Scientist: The target is an anti-anti-sigma factor from Gammaproteobacteria.

Target sequence: MQSGEVLAGCVEQIFYLRFTGDVRLPWCVSLEDYCNHVLQNKAVDSLLVDLSQSENLDSTTLGILAKIGIAAKSKLGSVPSIYLDDAGIERLLASMGFTAIFNVYRLPPPALPQLPVLPILDVVEDEMQDSVIDAHRALMQMNQRNSEQFESLVETLEQSRDQARNHKHDHKHDHKQGNETP

Starting minibinder: MVRLEDFNEEDQKFIRELAKQVRLAHGKDASRENIRNFLKQWRHSPELQRLGISAAEIEDIVYELVRA

The predicted pose of the binder on its target:
Amino acid sequence: MQSGEVLAGCVEQIFYLRFTGDVRLPWCVSLEDYCNHVLQNKAVDSLLVDLSQSENLDSTTLGILAKIGIAAKSKLGSVPSIYLDDAGIERLLASMGFTAIFNVYRLPPPALPQLPVLPILDVVEDEMQDSVIDAHRALMQMNQRNSEQFESLVETLEQSRDQARNHKHDHKHDHKQGNETP
Amino acid sequence: MVRLEDFNEEDQKFIRELAKQVRLAHGKDASRENIRNFLKQWRHSPELQRLGISAAEIEDIVYELVRA
Repeated sequence: MQSGEVLAGCVEQIFYLRFTGDVRLPWCVSLEDYCNHVLQNKAVDSLLVDLSQSENLDSTTLGILAKIGIAAKSKLGSVPSIYLDDAGIERLLASMGFTAIFNVYRLPPPALPQLPVLPILDVVEDEMQDSVIDAHRALMQMNQRNSEQFESLVETLEQSRDQARNHKHDHKHDHKQGNETP
Repeated sequence: MVRLEDFNEEDQKFIRELAKQVRLAHGKDASRENIRNFLKQWRHSPELQRLGISAAEIEDIVYELVRA
């Protein structure tokens, strides 16, 4: 299995996102940051999301996608579109309530322009943890079924974040005492 | 008035596939706005451009197919 990539760009007022392979955690902050930038700063009239080359989407990526779709619908005044080929991904999106945010079409997208690969931002662990939790809370806010599905996971993630930050406090304290050799 | 039957078999198949996906996503009562926004995303595709008719004419054909 090949690791996933996100390709993105704006061409002739269409904002394109293409997901290939198995897009996972390292992309979530970069993807959201880039999309917010485009929606705030570029003259676009629509968002087209191409999932036809995607093998899998994790729940964090789905949460980011939901946030992007909601923002696009609000800022662009048009319902964003998802194009896909896989019935399994189609059922997943429908079960999570994505048809309330996106128009979902089961066919390959129109011929896309050449799109650059989105660079992965180097973010600190705390920011990544916050992004993951926020993405799942976005899914929970979409409907009651999602809320019930992710509530326990979010509680676990928040507890793990709190423990990690307490551990970093201890290490920072020890680091100031033990590791300041230069 | 341009009709679906005026196109060759390849183009008819393309138009029918677009209408099928509109119907699946929006139902038989899909609005003209739904269809217009969908077709807008295809405006640069070679398949749509080679039809040689206006966006409004394509919309009319797709609208009739979806409601049939």

All structures and binding effects here are computed predictions, not experimental findings.

What do the binder mutations Q41H and H44N do?

Colleague: They are predicted to be deleterious. In helix 2, H41 still touches target L48 but loses glutamine's hydrogen bonds to S81 and Y83. In the following loop, N44 gives up the bond to target E12. A new salt bridge from binder K40 to target D45 apparently cannot compensate.

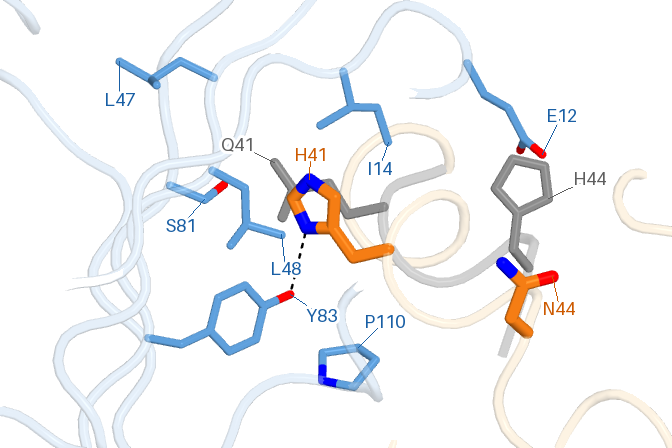
Q41H and H44N near target E12, L48, S81 and Y83, with old side chains gray, new ones orange and target residues blue. These views use one predicted model apiece and draw its polar contacts as dashes; the discussion ignores those that don't recur across predictions.

Scientist: What about L18I with R43E?

Colleague: That is expected to hurt badly, and no reliable placement emerges. L18, in helix 1, only grazes target L107, whereas R43, in helix 2, touches I14 and hydrogen-bonds to E12's backbone. Placing a negative charge near that glutamate may cause repulsion.

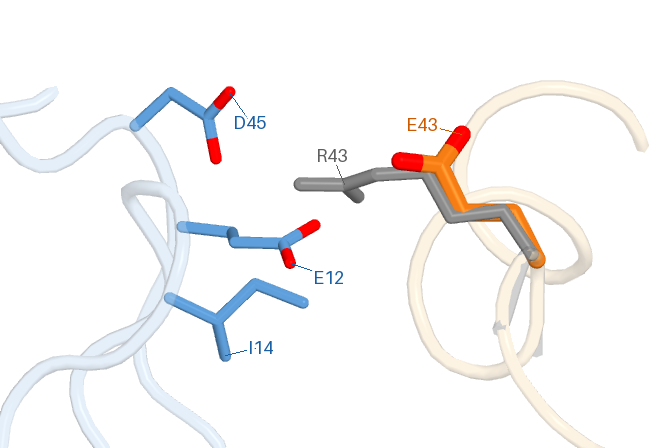
R43E, overlaid on the earlier pose, near target E12, I14 and D45.

Scientist: And L24K with A25V, in helix 1?

Colleague: The pair is predicted to be strongly beneficial and becomes the reference. L24 has no lasting target contact, but lysine forms a salt bridge with E90. Valine keeps alanine's contact with target Y105 and also reaches N103. Both charge pairing and fuller packing could contribute.

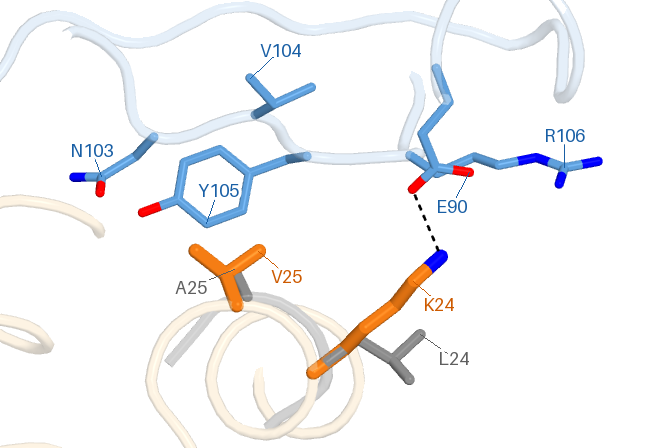
L24K and A25V near target E90, N103 and Y105.

Scientist: How do V25I and H44K compare with that?

Colleague: They are expected to hurt greatly. Isoleucine touches the same target residues as valine, and K44 trades a hydrogen bond to E12 for a salt bridge. Binder K40 and R43 gain salt bridges, but R43 leaves target I14 and D45, and binder H26 loses its bond to Y105. The larger side chains may unsettle their neighbours.

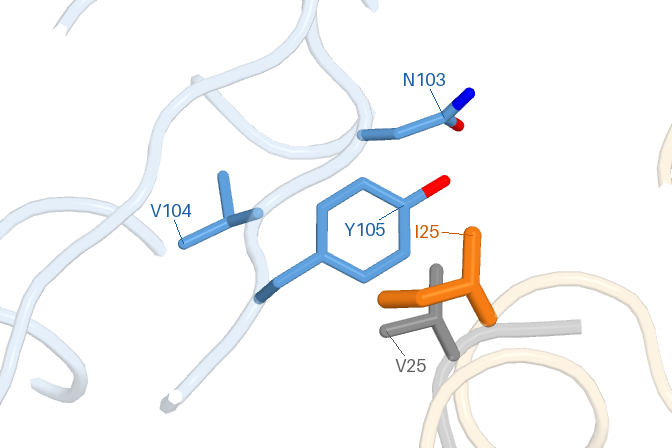
V25I beside target N103, V104 and Y105.

Scientist: What if H44K comes with F38Y?

Colleague: The prediction is strongly deleterious, with the binding position uncertain. F38, in helix 2, nestles against target Y83, Y105 and L107. An added hydroxyl may fit poorly there, though H44K could also be responsible.

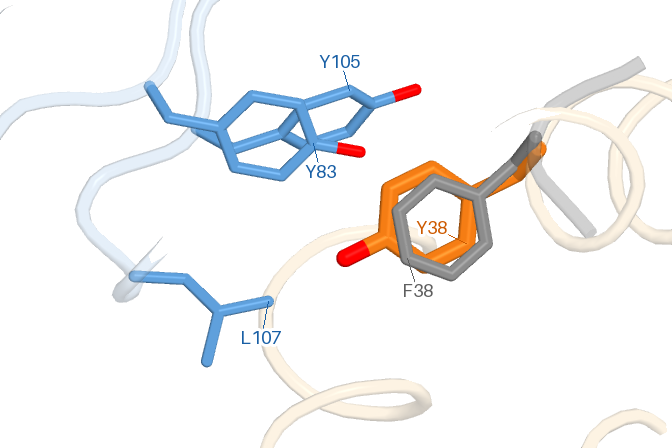
F38Y near target Y83, Y105 and L107.

Scientist: How about Q41M and H44L?

Colleague: These are expected to hurt. Methionine touches target I14, S46 and L48 but cannot replace the hydrogen bonds to S81, Y83 and L47's backbone. Leucine likewise touches E12 without bonding to it. Hydrophobic contact seems a poor substitute for these polar links.

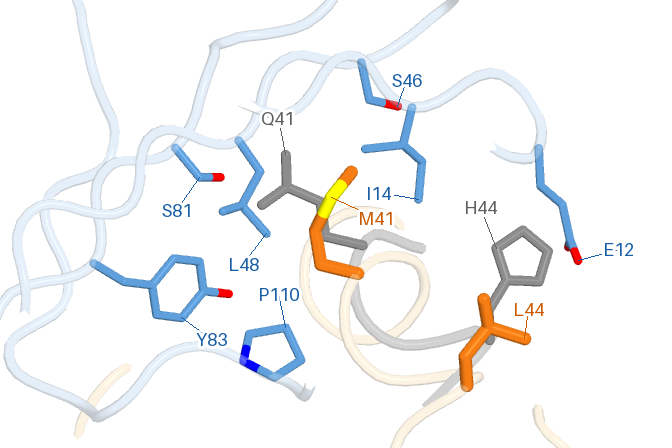
Q41M and H44L near target E12, L48, S81 and Y83.

Scientist: And Q41M with W42F?

Colleague: This design is predicted to be strongly deleterious. Besides the losses at 41, phenylalanine drops the hydrogen bond to target Y83 and the contact with P109, while retaining L107 and P110. Tryptophan's larger ring and NH group probably both matter at this helix 2 position.

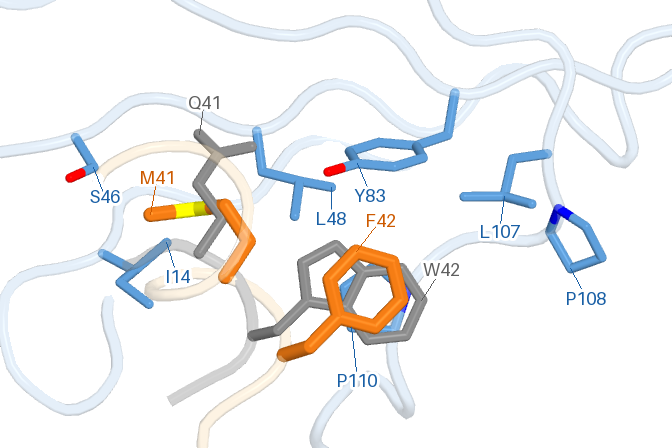
Q41M and W42F near target L48, Y83, L107 and P110.

Scientist: What happens with W42I and P46M?

Colleague: They are expected to hurt severely. Isoleucine touches only target Y83, without a hydrogen bond, leaving L107, P109 and P110 behind. In helix 3, M46 loses proline's contact with target A111. The binder's hold on this proline-rich loop appears to weaken.

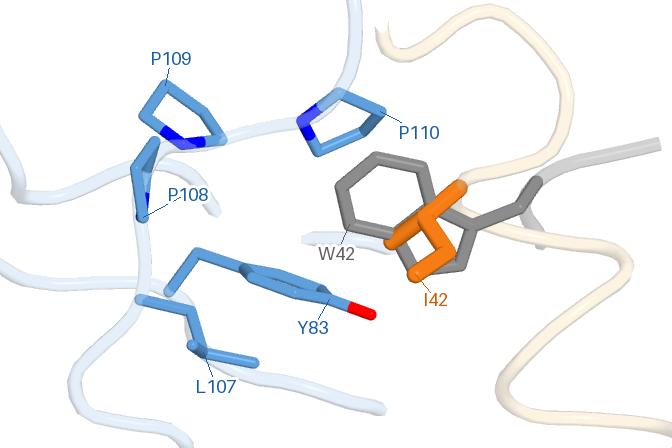
W42I near target Y83, L107, P109 and P110.

Scientist: What of K24Y with S45N?

Colleague: A deleterious effect is predicted. Tyrosine hydrogen-bonds to target E90 but lacks lysine's complementary charge. In the binder's loop, S45 rests against target P110, whereas asparagine only brushes P110 and A111. Either loss could matter.

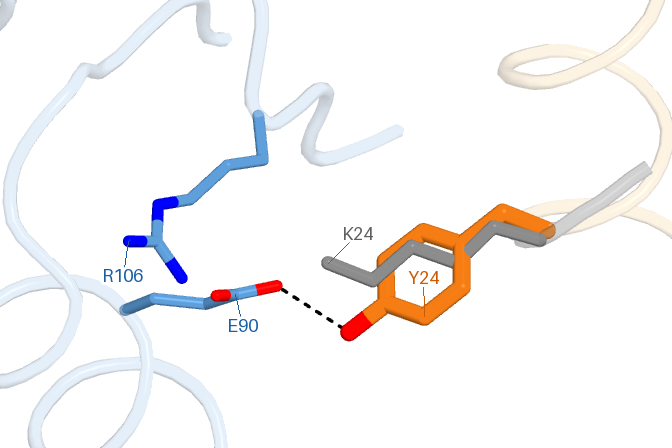
K24Y near target E90 and R106.

Scientist: And E17M with H26Y, in helix 1?

Colleague: Expect them to hurt considerably. Methionine makes fuller contact with target L107, and tyrosine hydrogen-bonds to N103 as well as histidine's partner, Y105. Binder K40 replaces R43 in pairing with target D45. These contacts don't explain the decline.

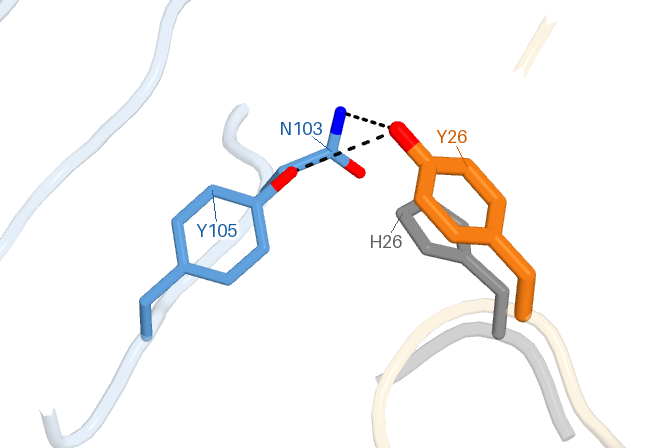
H26Y beside target N103 and Y105.

Scientist: What about F38P and K40R, in helix 2?

Colleague: Together they are predicted to be neutral, so the reference stays. Proline keeps only target Y105 of phenylalanine's partners, and R40, like lysine, has little contact. Binder V25 loses target N103, while binder N37 gains a hydrogen bond to target V79's backbone, perhaps offsetting the losses. A ring at 38 need not be aromatic, it seems.

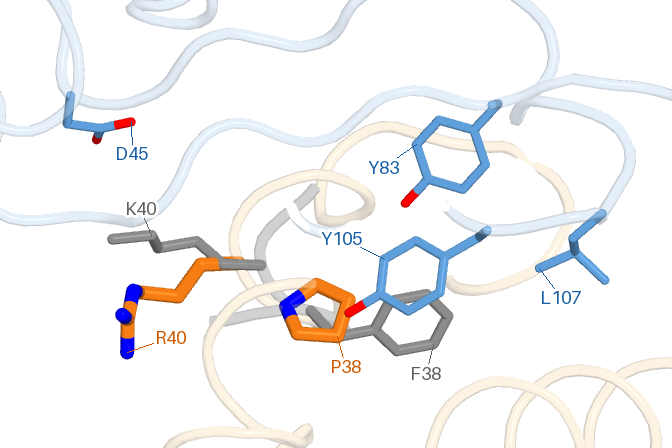
F38P and K40R near target D45, Y83, Y105 and L107.

Scientist: How do F38Q and R43T fare?

Colleague: They are predicted to be highly deleterious, leaving no dependable model of the complex. Glutamine brings a polar amide to a largely hydrophobic patch. Threonine lacks the reach and charge with which R43 engages target E12, I14 and D45. Either might be the cause.

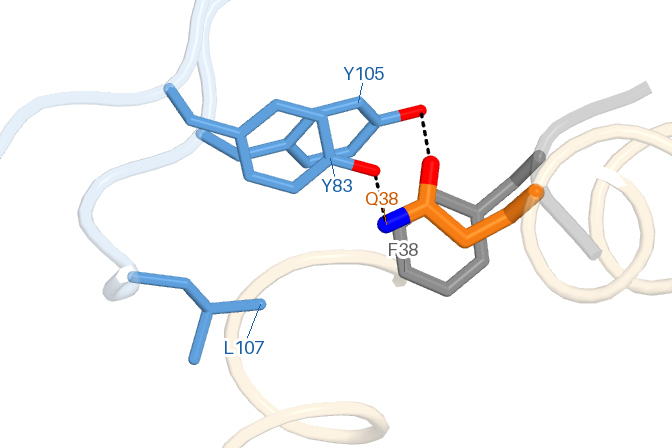
F38Q near target Y83, Y105 and L107.

Scientist: And F38Y with P46W?

Colleague: This is expected to hurt badly, again with uncertain docking. Tryptophan is much bulkier than the proline lying against target A111, and the hydroxyl at 38 may clash beside target Y83 and Y105.

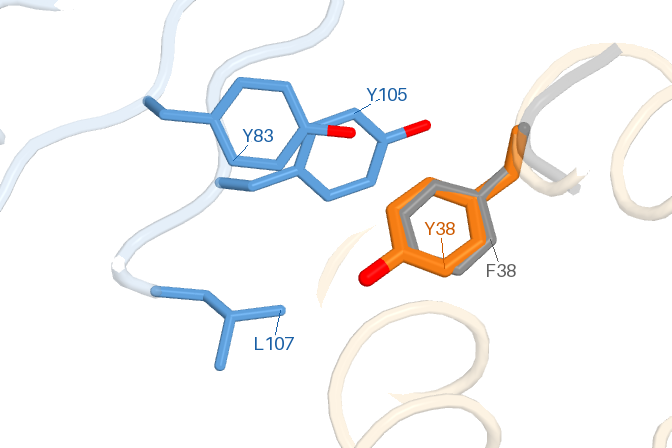
F38Y among target Y83, Y105 and L107.

Scientist: What about Q21N and Q41A?

Colleague: A strongly deleterious result is predicted. In helix 1, asparagine keeps target L107 but loses R106, including the backbone hydrogen bond. A41 makes only faint contacts and no hydrogen bonds, and binder F38 loses target Y83. Both replacements are probably too short.

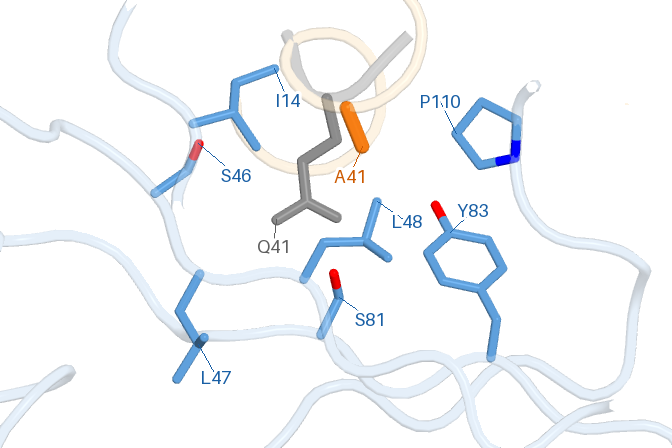
Q41A near target L47, L48, S81 and Y83.

Scientist: And E17A with F38Y?

Colleague: They are expected to hurt greatly, and the binder cannot be placed reliably. E17 only skims target L107. F38Y has now fared poorly with three different partners, which casts suspicion on its hydroxyl without isolating it.

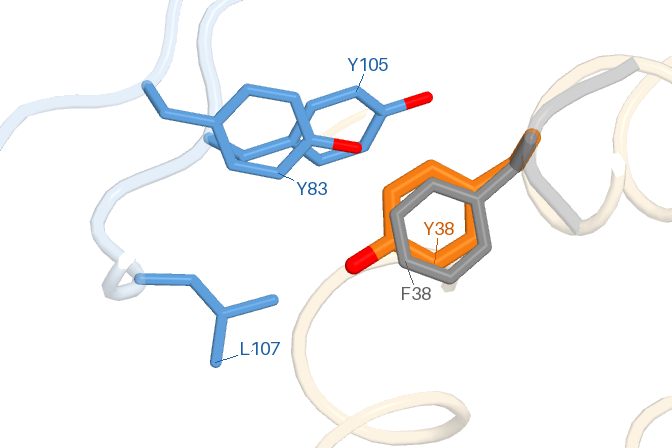
F38Y, overlaid on the earlier pose, near target Y83, Y105 and L107.

Scientist: What do H26S and K40R do?

Colleague: They are predicted to be beneficial, and this design becomes the reference. Serine gives up histidine's contacts with target N103 and Y105, and R40 just grazes D45. Binder R43 exchanges its earlier contacts for a salt bridge to target E12, while binder S45 gains a hydrogen bond to target A111's backbone. The benefit may therefore be indirect.

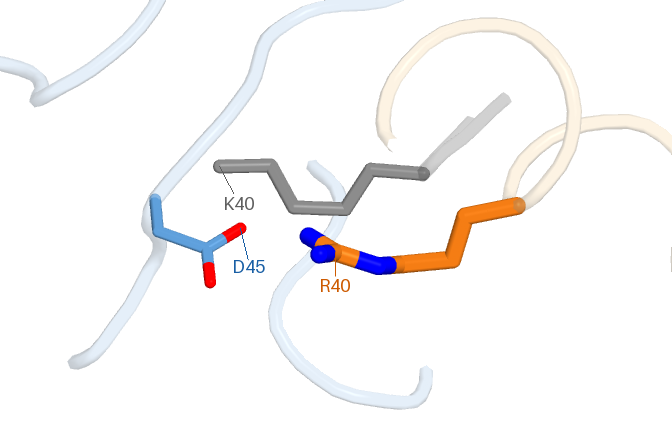
K40R near target D45.

Scientist: How about N37P with H44N?

Colleague: That pair is expected to hurt severely, with no trustworthy binding arrangement. N37 has no lasting target contact, but proline could distort helix 2. Replacing H44 also risks its hydrogen bond to target E12.

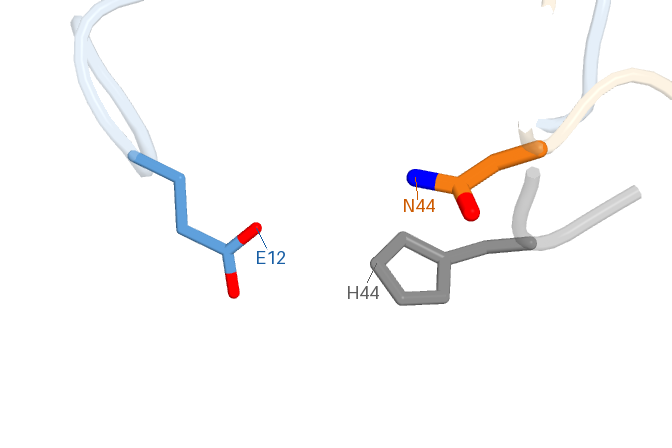
H44N near target E12.

Scientist: And E17I with K24R?

Colleague: The predicted effect is deleterious. Arginine preserves the salt bridge to target E90, but isoleucine touches L107 less than E17 now does, and binder S45 loses its bond to target A111. Keeping the charge at 24 is not enough in this pairing.

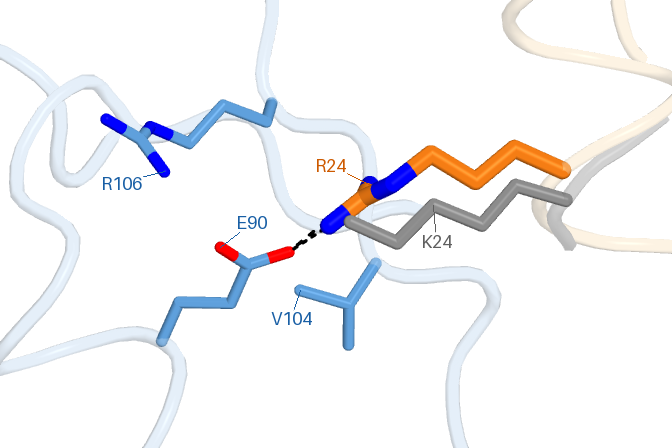
K24R near target E90, V104 and R106.

Scientist: Which design is best overall?

Colleague: The one carrying L24K, A25V, H26S and K40R. It is predicted to be far better than the start, with a confidently modelled interface.

Final sequence: MVRLEDFNEEDQKFIRELAKQVRKVSGKDASRENIRNFLRQWRHSPELQRLGISAAEIEDIVYELVRA

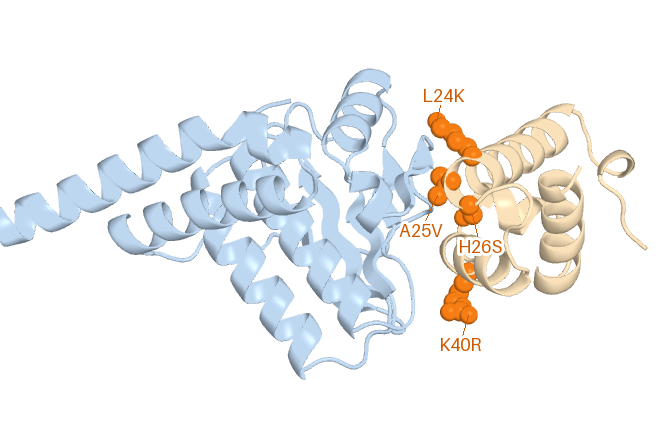
The final complex, with the target pale blue, the binder pale orange and side chains that differ from the start as orange spheres.

Scientist: What does this target want from a binder?

Colleague: In helix 1, the predictions favor lysine at 24 facing target E90, valine at 25 against N103 and Y105, and glutamine at 21 reaching R106's backbone. Position 26 can be small and make no contact.

In helix 2, they favor glutamine at 41 bonding to target S81 and Y83, and tryptophan at 42 spanning Y83, P109 and P110. Position 38 seems to suit a nonpolar side chain against Y105. Binder R43 and H44 offer charge and hydrogen bonding to target E12, while binder S45 bonds to A111's backbone.

They disfavor tyrosine or glutamine at 38, smaller residues at 42, and replacing Q41, R43 or H44. Because the mutations come in pairs, each individual preference remains an inference.